Engineer: The target is the ferri-bacillibactin esterase BesA from Bacteroidota: MDLLRLGHLSGELFKEIDQRYRTKAEKTILGESAAGLFVLETFFLEPELFTNYIAFDPSLWWNDHYLVRTAKANLEKNKPVEKKLWFAGSNATDIAPYTKELAAILTENKDEALKWRYADEPNEVHTSIFRATKEKALIWALNP

The starting minibinder is: MDEEYVVVVDDPGRSAREIAERLRRVLEAVRRRYREQGGSEVSIWVLQRFEDPRGRDVVRLRAYFRR

Modelled complex:
Amino acid sequence: MDLLRLGHLSGELFKEIDQRYRTKAEKTILGESAAGLFVLETFFLEPELFTNYIAFDPSLWWNDHYLVRTAKANLEKNKPVEKKLWFAGSNATDIAPYTKELAAILTENKDEALKWRYADEPNEVHTSIFRATKEKALIWALNP
Amino acid sequence: MDEEYVVVVDDPGRSAREIAERLRRVLEAVRRRYREQGGSEVSIWVLQRFEDPRGRDVVRLRAYFRR
């Protein structure tokens, strides 16, 4: 699913809800692995689409870890104001180095308007990290 | 392909922990049923909180499956 398709789906969903209900403006997207990469790509490139972003073991190795390589520039360009980002990294060798590097970049980008958390999970593997951490992610995201 | 689930959280004393636990159980149930039907994974989850016409605090959960 690319950003254009996601933008179309989210736009239709939000319009339907706004027409029928009073919304609280809180919108959360979450995904794991390739979908986790998509969640992070959306956060960096189109941060206004959601309020909370949750990624489990995102495939940050994709395309020579381009999203990590461009993370600082995208934060400066698309400033995620009043957004929350939660991501977790297992011990998978194609995941762990990149989630740790992304966390280091976010640590250096001290932006009070962005709330973020990195869950380093060296005792979890790619196939176990979602089950192990999803409740923590939801508790964190749903707290003000 | 997508499926929609609604979780009612209309309880003024309900904490984020209690809401997250209810959502966790729904997520696990959906993943289990999808796996039992021969699927391999849920691609994306989208959650939206809103107030329904009766004033209840509701979370709408939508699961998108990879084809």
């Amino acid at each position: 699913m690319d950003l254009l398709r996601l933008g179309h789906l989210s736009g239709e969903l939000f319009k339907e809800i706004d027409q029928r209900y009073r919304t609280k403006a809180e919108k959360t997207i979450l995904g794991e692995s390739a979908a986790g990469l998509f969640v992070l790509e959306t956060f960096f490139l189109e941060p206004e689409l959601f309020t909370n972003y949750i990624a489990f073991d995102p495939s940050l190795w994709w395309n020579d870890h381009y999203l990590v390589r461009t993370a600082k520039a995208n934060l400066e360009k698309n400033k995620p104001v009043e957004k929350k980002l939660w991501f977790a990294g297992s011990n998978a060798t194609d995941i762990a180095p990149y989630t740790k590097e992304l966390a280091a970049i976010l640590t250096e980008n001290k932006d009070e308007a962005l709330k973020w958390r990195y869950a380093d999970e060296p005792n979890e593997v790619h196939t176990s990290i979602f089950r192990a951490t999803k409740e923590k992610a939801l508790i964190w995201a749903l707290n003000p | 392909m997508d499926e929609e689930y609604v979780v009612v959280v209309d309880d003024p004393g309900r904490s984020a922990r209690e809401i997250a636990e209810r959502l966790r159980r729904v997520l696990e149930a959906v993943r289990r049923r999808y796996r039992e039907q021969g699927g391999s994974e849920v691609s994306i989850w989208v959650l939206q909180r809103f107030e329904d016409p009766r004033g209840r605090d509701v979370v709408r959960l939508r699961a998108y499956f990879r084809r």

Analyst: Every structure and binding outcome here comes from computation rather than measurement.

Engineer: Take methionine in place of the binder's Ala20, which sits in helix 1 against the target's Leu138 and Ile139. Would this mutant be predicted to lose grip?

Analyst: Yes, its predicted grip loosens sharply. No reliable pose emerges, perhaps because methionine is too long for the space between the helices.

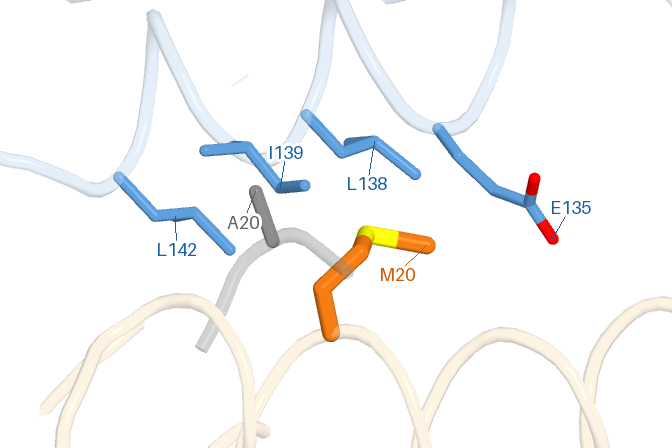
Methionine in place of Ala20 near the target's Leu138 and Ile139, with the old side chain gray, the new one orange and target residues blue. Here and below, any dashes link polar atoms that lie close in one sampled model; a bond that most other predictions lack is treated as absent in the text.

Engineer: The binder's Glu51, in strand 2, makes a backbone hydrogen bond with the target's Arg22. Does serine there strengthen modelled binding?

Analyst: No, predicted binding stays roughly where it was. Serine keeps no consistent contact, so that bond seems dispensable.

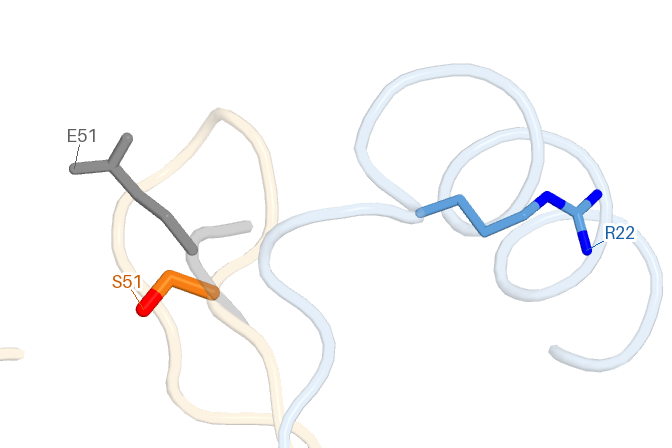
Serine in place of Glu51, beside the target's Arg22.

Engineer: I need a binder at least as good as the template, our best so far. Does glutamate in place of Asp52, which rests on the target's Tyr21, clear that bar?

Analyst: No, it is predicted to fall short. Its placement is uncertain. The charge is unchanged, so the extra length may suit the end of strand 2 poorly.

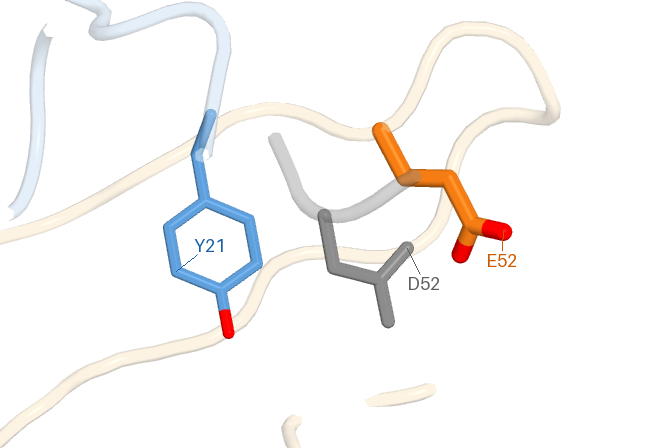
Glutamate in place of Asp52, overlaid on the template's pose near the target's Tyr21.

Engineer: Would proline in place of Ala20, against the target's Leu138 and Ile139, loosen the modelled grip?

Analyst: Yes, the predicted loss is large, with no dependable pose. Proline lacks a backbone amide hydrogen and probably distorts the helix at this close contact.

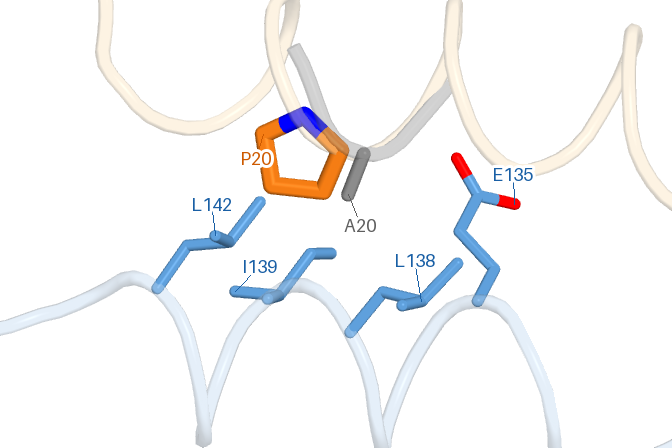
Proline in place of Ala20, overlaid on the template's pose near the target's Leu138 and Ile139.

Engineer: In strand 3, the binder's Arg60 touches the target's Ile17. Is lysine there expected to strengthen the hold?

Analyst: No, computed binding is about the same. Lysine finds no lasting partner, suggesting that the Ile17 contact contributes little.

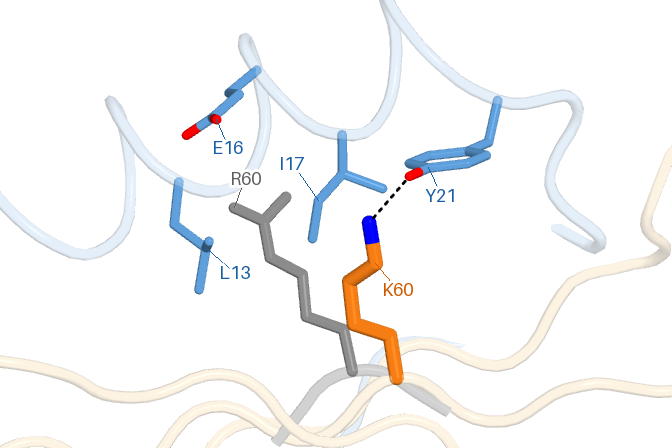
Lysine in place of Arg60, with the target's Leu13, Glu16, Ile17 and Tyr21.

Engineer: The binder's Arg49 pairs its backbone with the target's Lys24 and Glu26 and forms a salt bridge to Glu26. Does threonine there at least match the template?

Analyst: No, predicted binding is weaker, and the pose is unreliable. Threonine suits strands but cannot supply the salt bridge, which may be what matters.

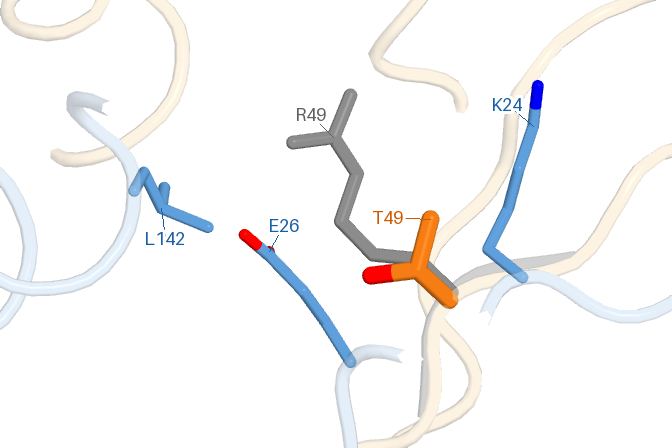
Threonine in place of Arg49, near the target's Lys24 and Glu26.

Engineer: In helix 1, the binder's Arg24 lies against the target's Lys134 and Glu135, forming a salt bridge with the latter. Would asparagine there cost modelled grip?

Analyst: No, the predicted grip tightens greatly, and this mutant becomes the template. Asparagine touches both residues and hydrogen-bonds to Lys134, while the binder's Glu21 settles against Glu135. A short, neutral amide probably suits this mixed-charge patch better than a long cation beside Lys134.

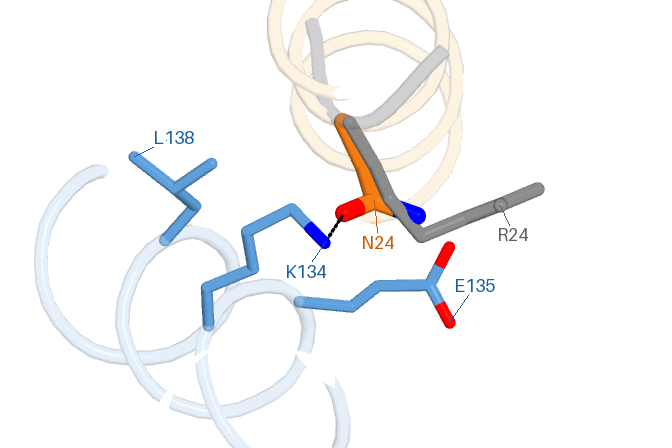
Asparagine in place of Arg24, with the target's Lys134, Glu135 and Leu138.

Engineer: The binder's Phe50, in strand 2, contacts the target's Ile17, Tyr21 and Thr23. Does leucine there strengthen computed binding?

Analyst: Yes, predicted binding improves, so leucine joins Asn24 in the template. It keeps Tyr21 and Thr23 but leaves Ile17. The binder's Gln48 gains hydrogen bonds to the backbone of the target's Lys24 and Glu26, and Glu51 pairs with the target's Arg22. The smaller side chain may let the strand sit closer.

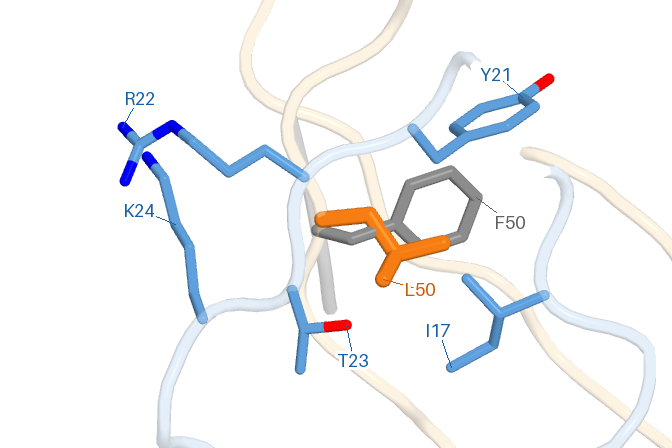
Leucine in place of Phe50, with the target's Ile17, Tyr21 and Thr23.

Engineer: The binder's Tyr64, in strand 3, has no regular target contact. Does arginine there meet the new bar?

Analyst: No, it falls short in the prediction. Arginine reaches the target's Leu9 and forms a salt bridge with Glu12, but the binder's Trp45 and Leu47 lose packing on the target's Phe130 and Leu30, respectively. Asn24 also loses a hydrogen bond that it makes to Glu135 in this template. The new contacts may come at the expense of central ones.

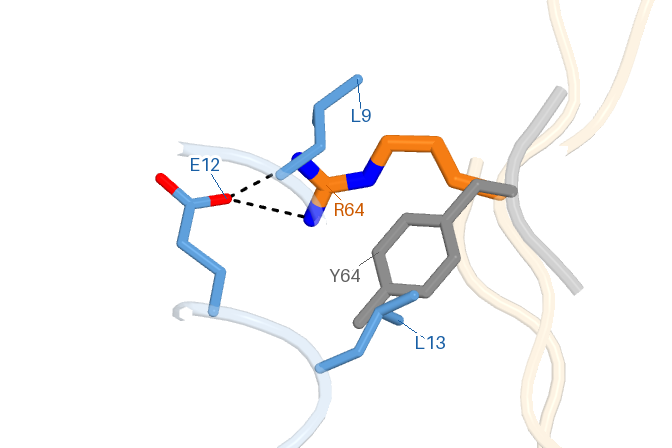
Arginine in place of Tyr64, near the target's Leu9, Glu12 and Leu13.

Engineer: The binder's Tyr5, in strand 1, also lacks a steady target contact. Would arginine there loosen the modelled hold?

Analyst: Yes, the predicted hold weakens. Arginine finds no partner either, while Asn24 and Gln48 lose bonds to the target's Glu135 and Glu26, respectively. The effect seems indirect, and the contacts don't reveal its cause.

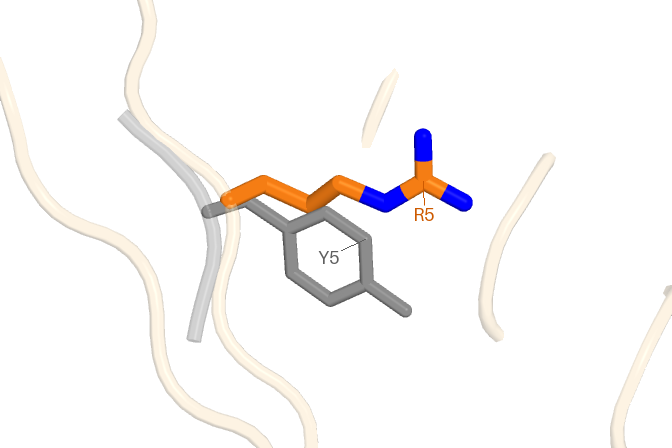
Arginine in place of Tyr5, with no target residue near enough to draw.

Engineer: The binder's Leu47 pairs its backbone with the target's Thr28 and leans on Leu30. Does valine there improve predicted binding?

Analyst: No, binding is predicted to weaken. The pairing survives, but the Leu30 contact goes, as do Gln48's bonds to the target backbone and Asn24's to Glu135. The binder's Arg31 also nears the target's like-charged Arg131. Valine may be too short to seat the strand well.

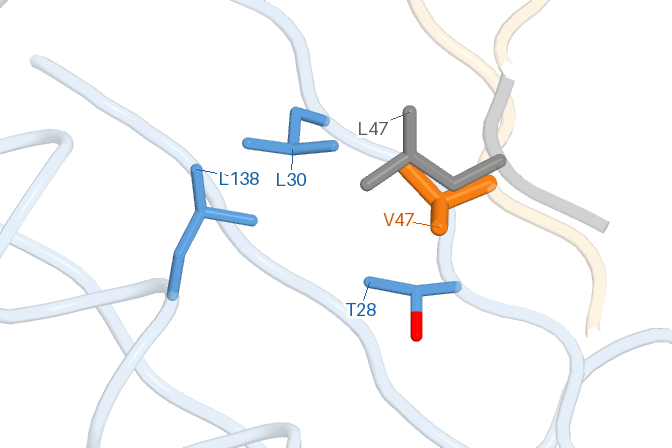
Valine in place of Leu47, with the target's Thr28, Leu30 and Leu138.

Engineer: The binder's Trp45 pairs its backbone with the target's Leu30 and packs against Leu30 and Phe130. Is tyrosine there at least as good?

Analyst: No, its predicted binding is weaker. Tyrosine keeps Leu30 but misses Phe130, and the binder's Glu21 and Asn24 lose interactions with Glu135. The larger indole ring probably spans this hydrophobic patch better.

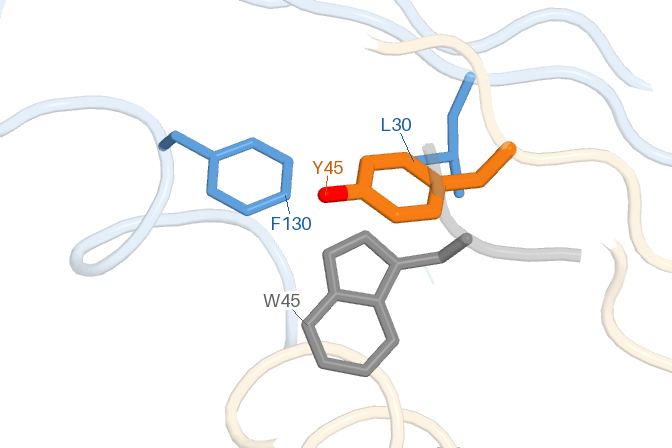
Tyrosine in place of Trp45, with the target's Leu30 and Phe130.

Engineer: Would valine in place of Ala20, facing the target's Leu138 and Ile139, give up modelled grip?

Analyst: Yes, the predicted grip loosens. Valine keeps both contacts and adds Glu135, but the binder's Glu21, Asn24 and Leu47 each lose packing. Together with methionine and proline, this suggests a tight spot that needs a small, helix-friendly residue.

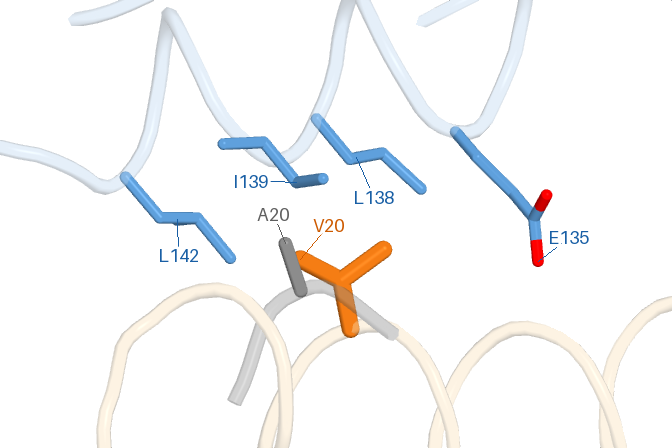
Valine in place of Ala20, with the target's Glu135, Leu138 and Ile139.

Engineer: The binder's Arg17, in helix 1, rests on the target's Ile139. Does aspartate there strengthen the computed hold?

Analyst: No, predicted binding barely moves. Aspartate trades Ile139 for a hydrogen bond to the target's Asn143, and the binder's Leu47 slips off Leu30. The changes may offset each other.

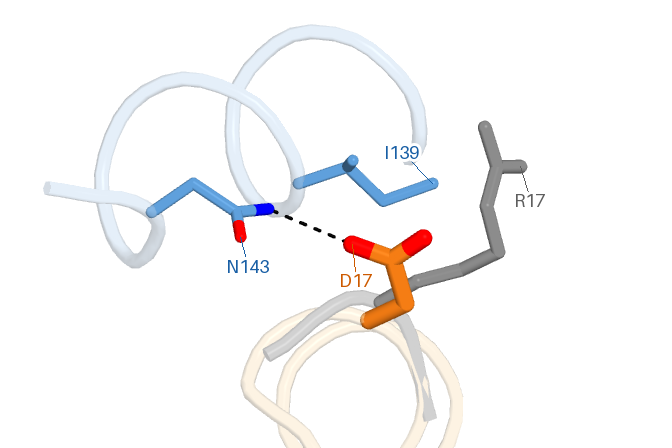
Aspartate in place of Arg17, near the target's Ile139 and Asn143.

Engineer: The binder's Ser43, in strand 2, only grazes the target's Leu30, Gly31, Glu32 and Ala35. Does isoleucine there clear the bar?

Analyst: Yes, it matches the template in the prediction, but the replacement isn't kept. Isoleucine merely brushes the same residues, so it probably buries little more surface. Asn24's bond to Glu135 disappears here too, so that loss alone is unlikely to explain the weaker mutants.

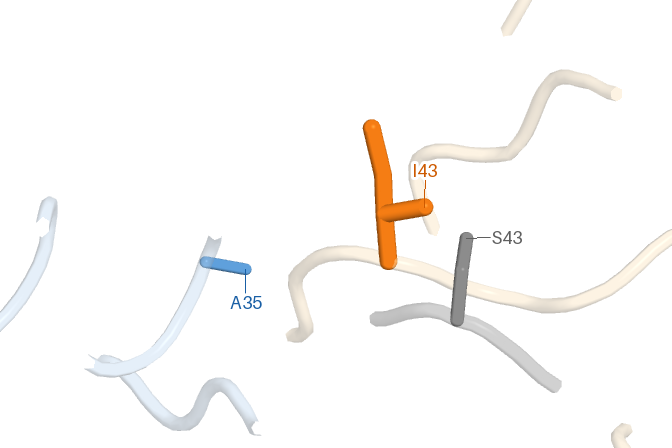
Isoleucine in place of Ser43, beside the target's Ala35.

Engineer: The binder's Ile19, in helix 1, lightly touches the target's Leu142. Would alanine there lose modelled grip?

Analyst: Yes, weaker binding is predicted. Alanine still skims Leu142, but the pose moves: the binder's Asp52 and Pro53 leave the target's Tyr21, while Gln48 picks up Thr23. Isoleucine's bulk may help hold the helix in position.

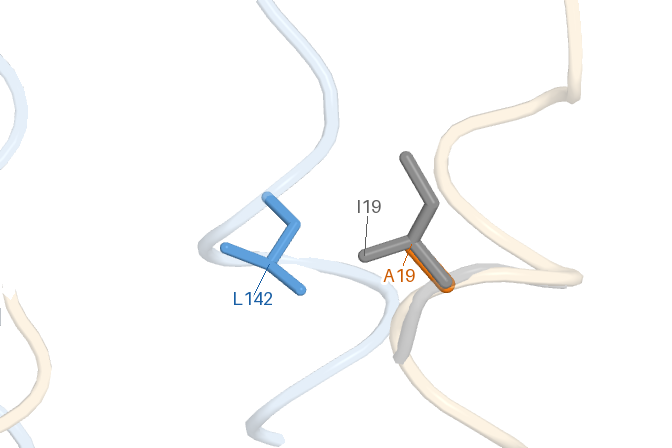
Alanine in place of Ile19, near the target's Leu142.

Engineer: Which design comes out best?

Analyst: The one with asparagine in place of Arg24 and leucine in place of Phe50. It is predicted to bind far better than the start, with a confidently modelled interface: MDEEYVVVVDDPGRSAREIAERLNRVLEAVRRRYREQGGSEVSIWVLQRLEDPRGRDVVRLRAYFRR

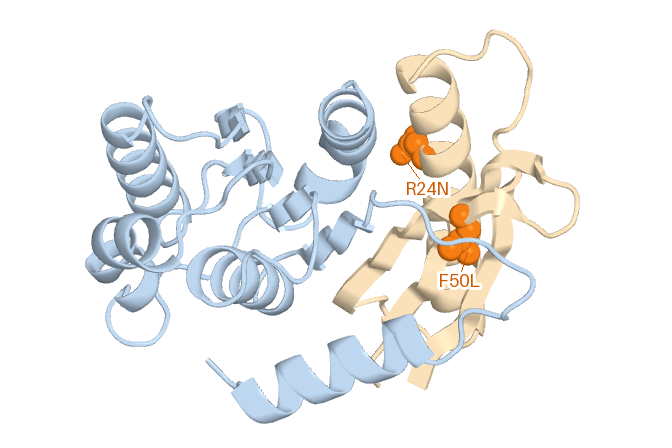
The final complex, with the target pale blue, the binder pale orange and the changed side chains as orange spheres.

Engineer: What does this target want from a binder?

Analyst: The predictions favor a strand running along target residues 21 to 30 and a helix lying against residues 134 to 143. On the binder's strand, they favor a large aromatic at 45, leucine's reach at 47, a positive Arg49 opposite the target's Glu26, a compact hydrophobic Leu50 and a short Asp52. On its helix, they favor a bulky Ile19, a tiny Ala20 and a short, neutral, polar Asn24.

Binder positions 17, 43, 51 and 60 tolerate the replacements tried. The predictions argue against bulk or proline at 20, smaller side chains at 19, 45 and 47, and arginine in place of Tyr5 or Tyr64, even where it adds a salt bridge.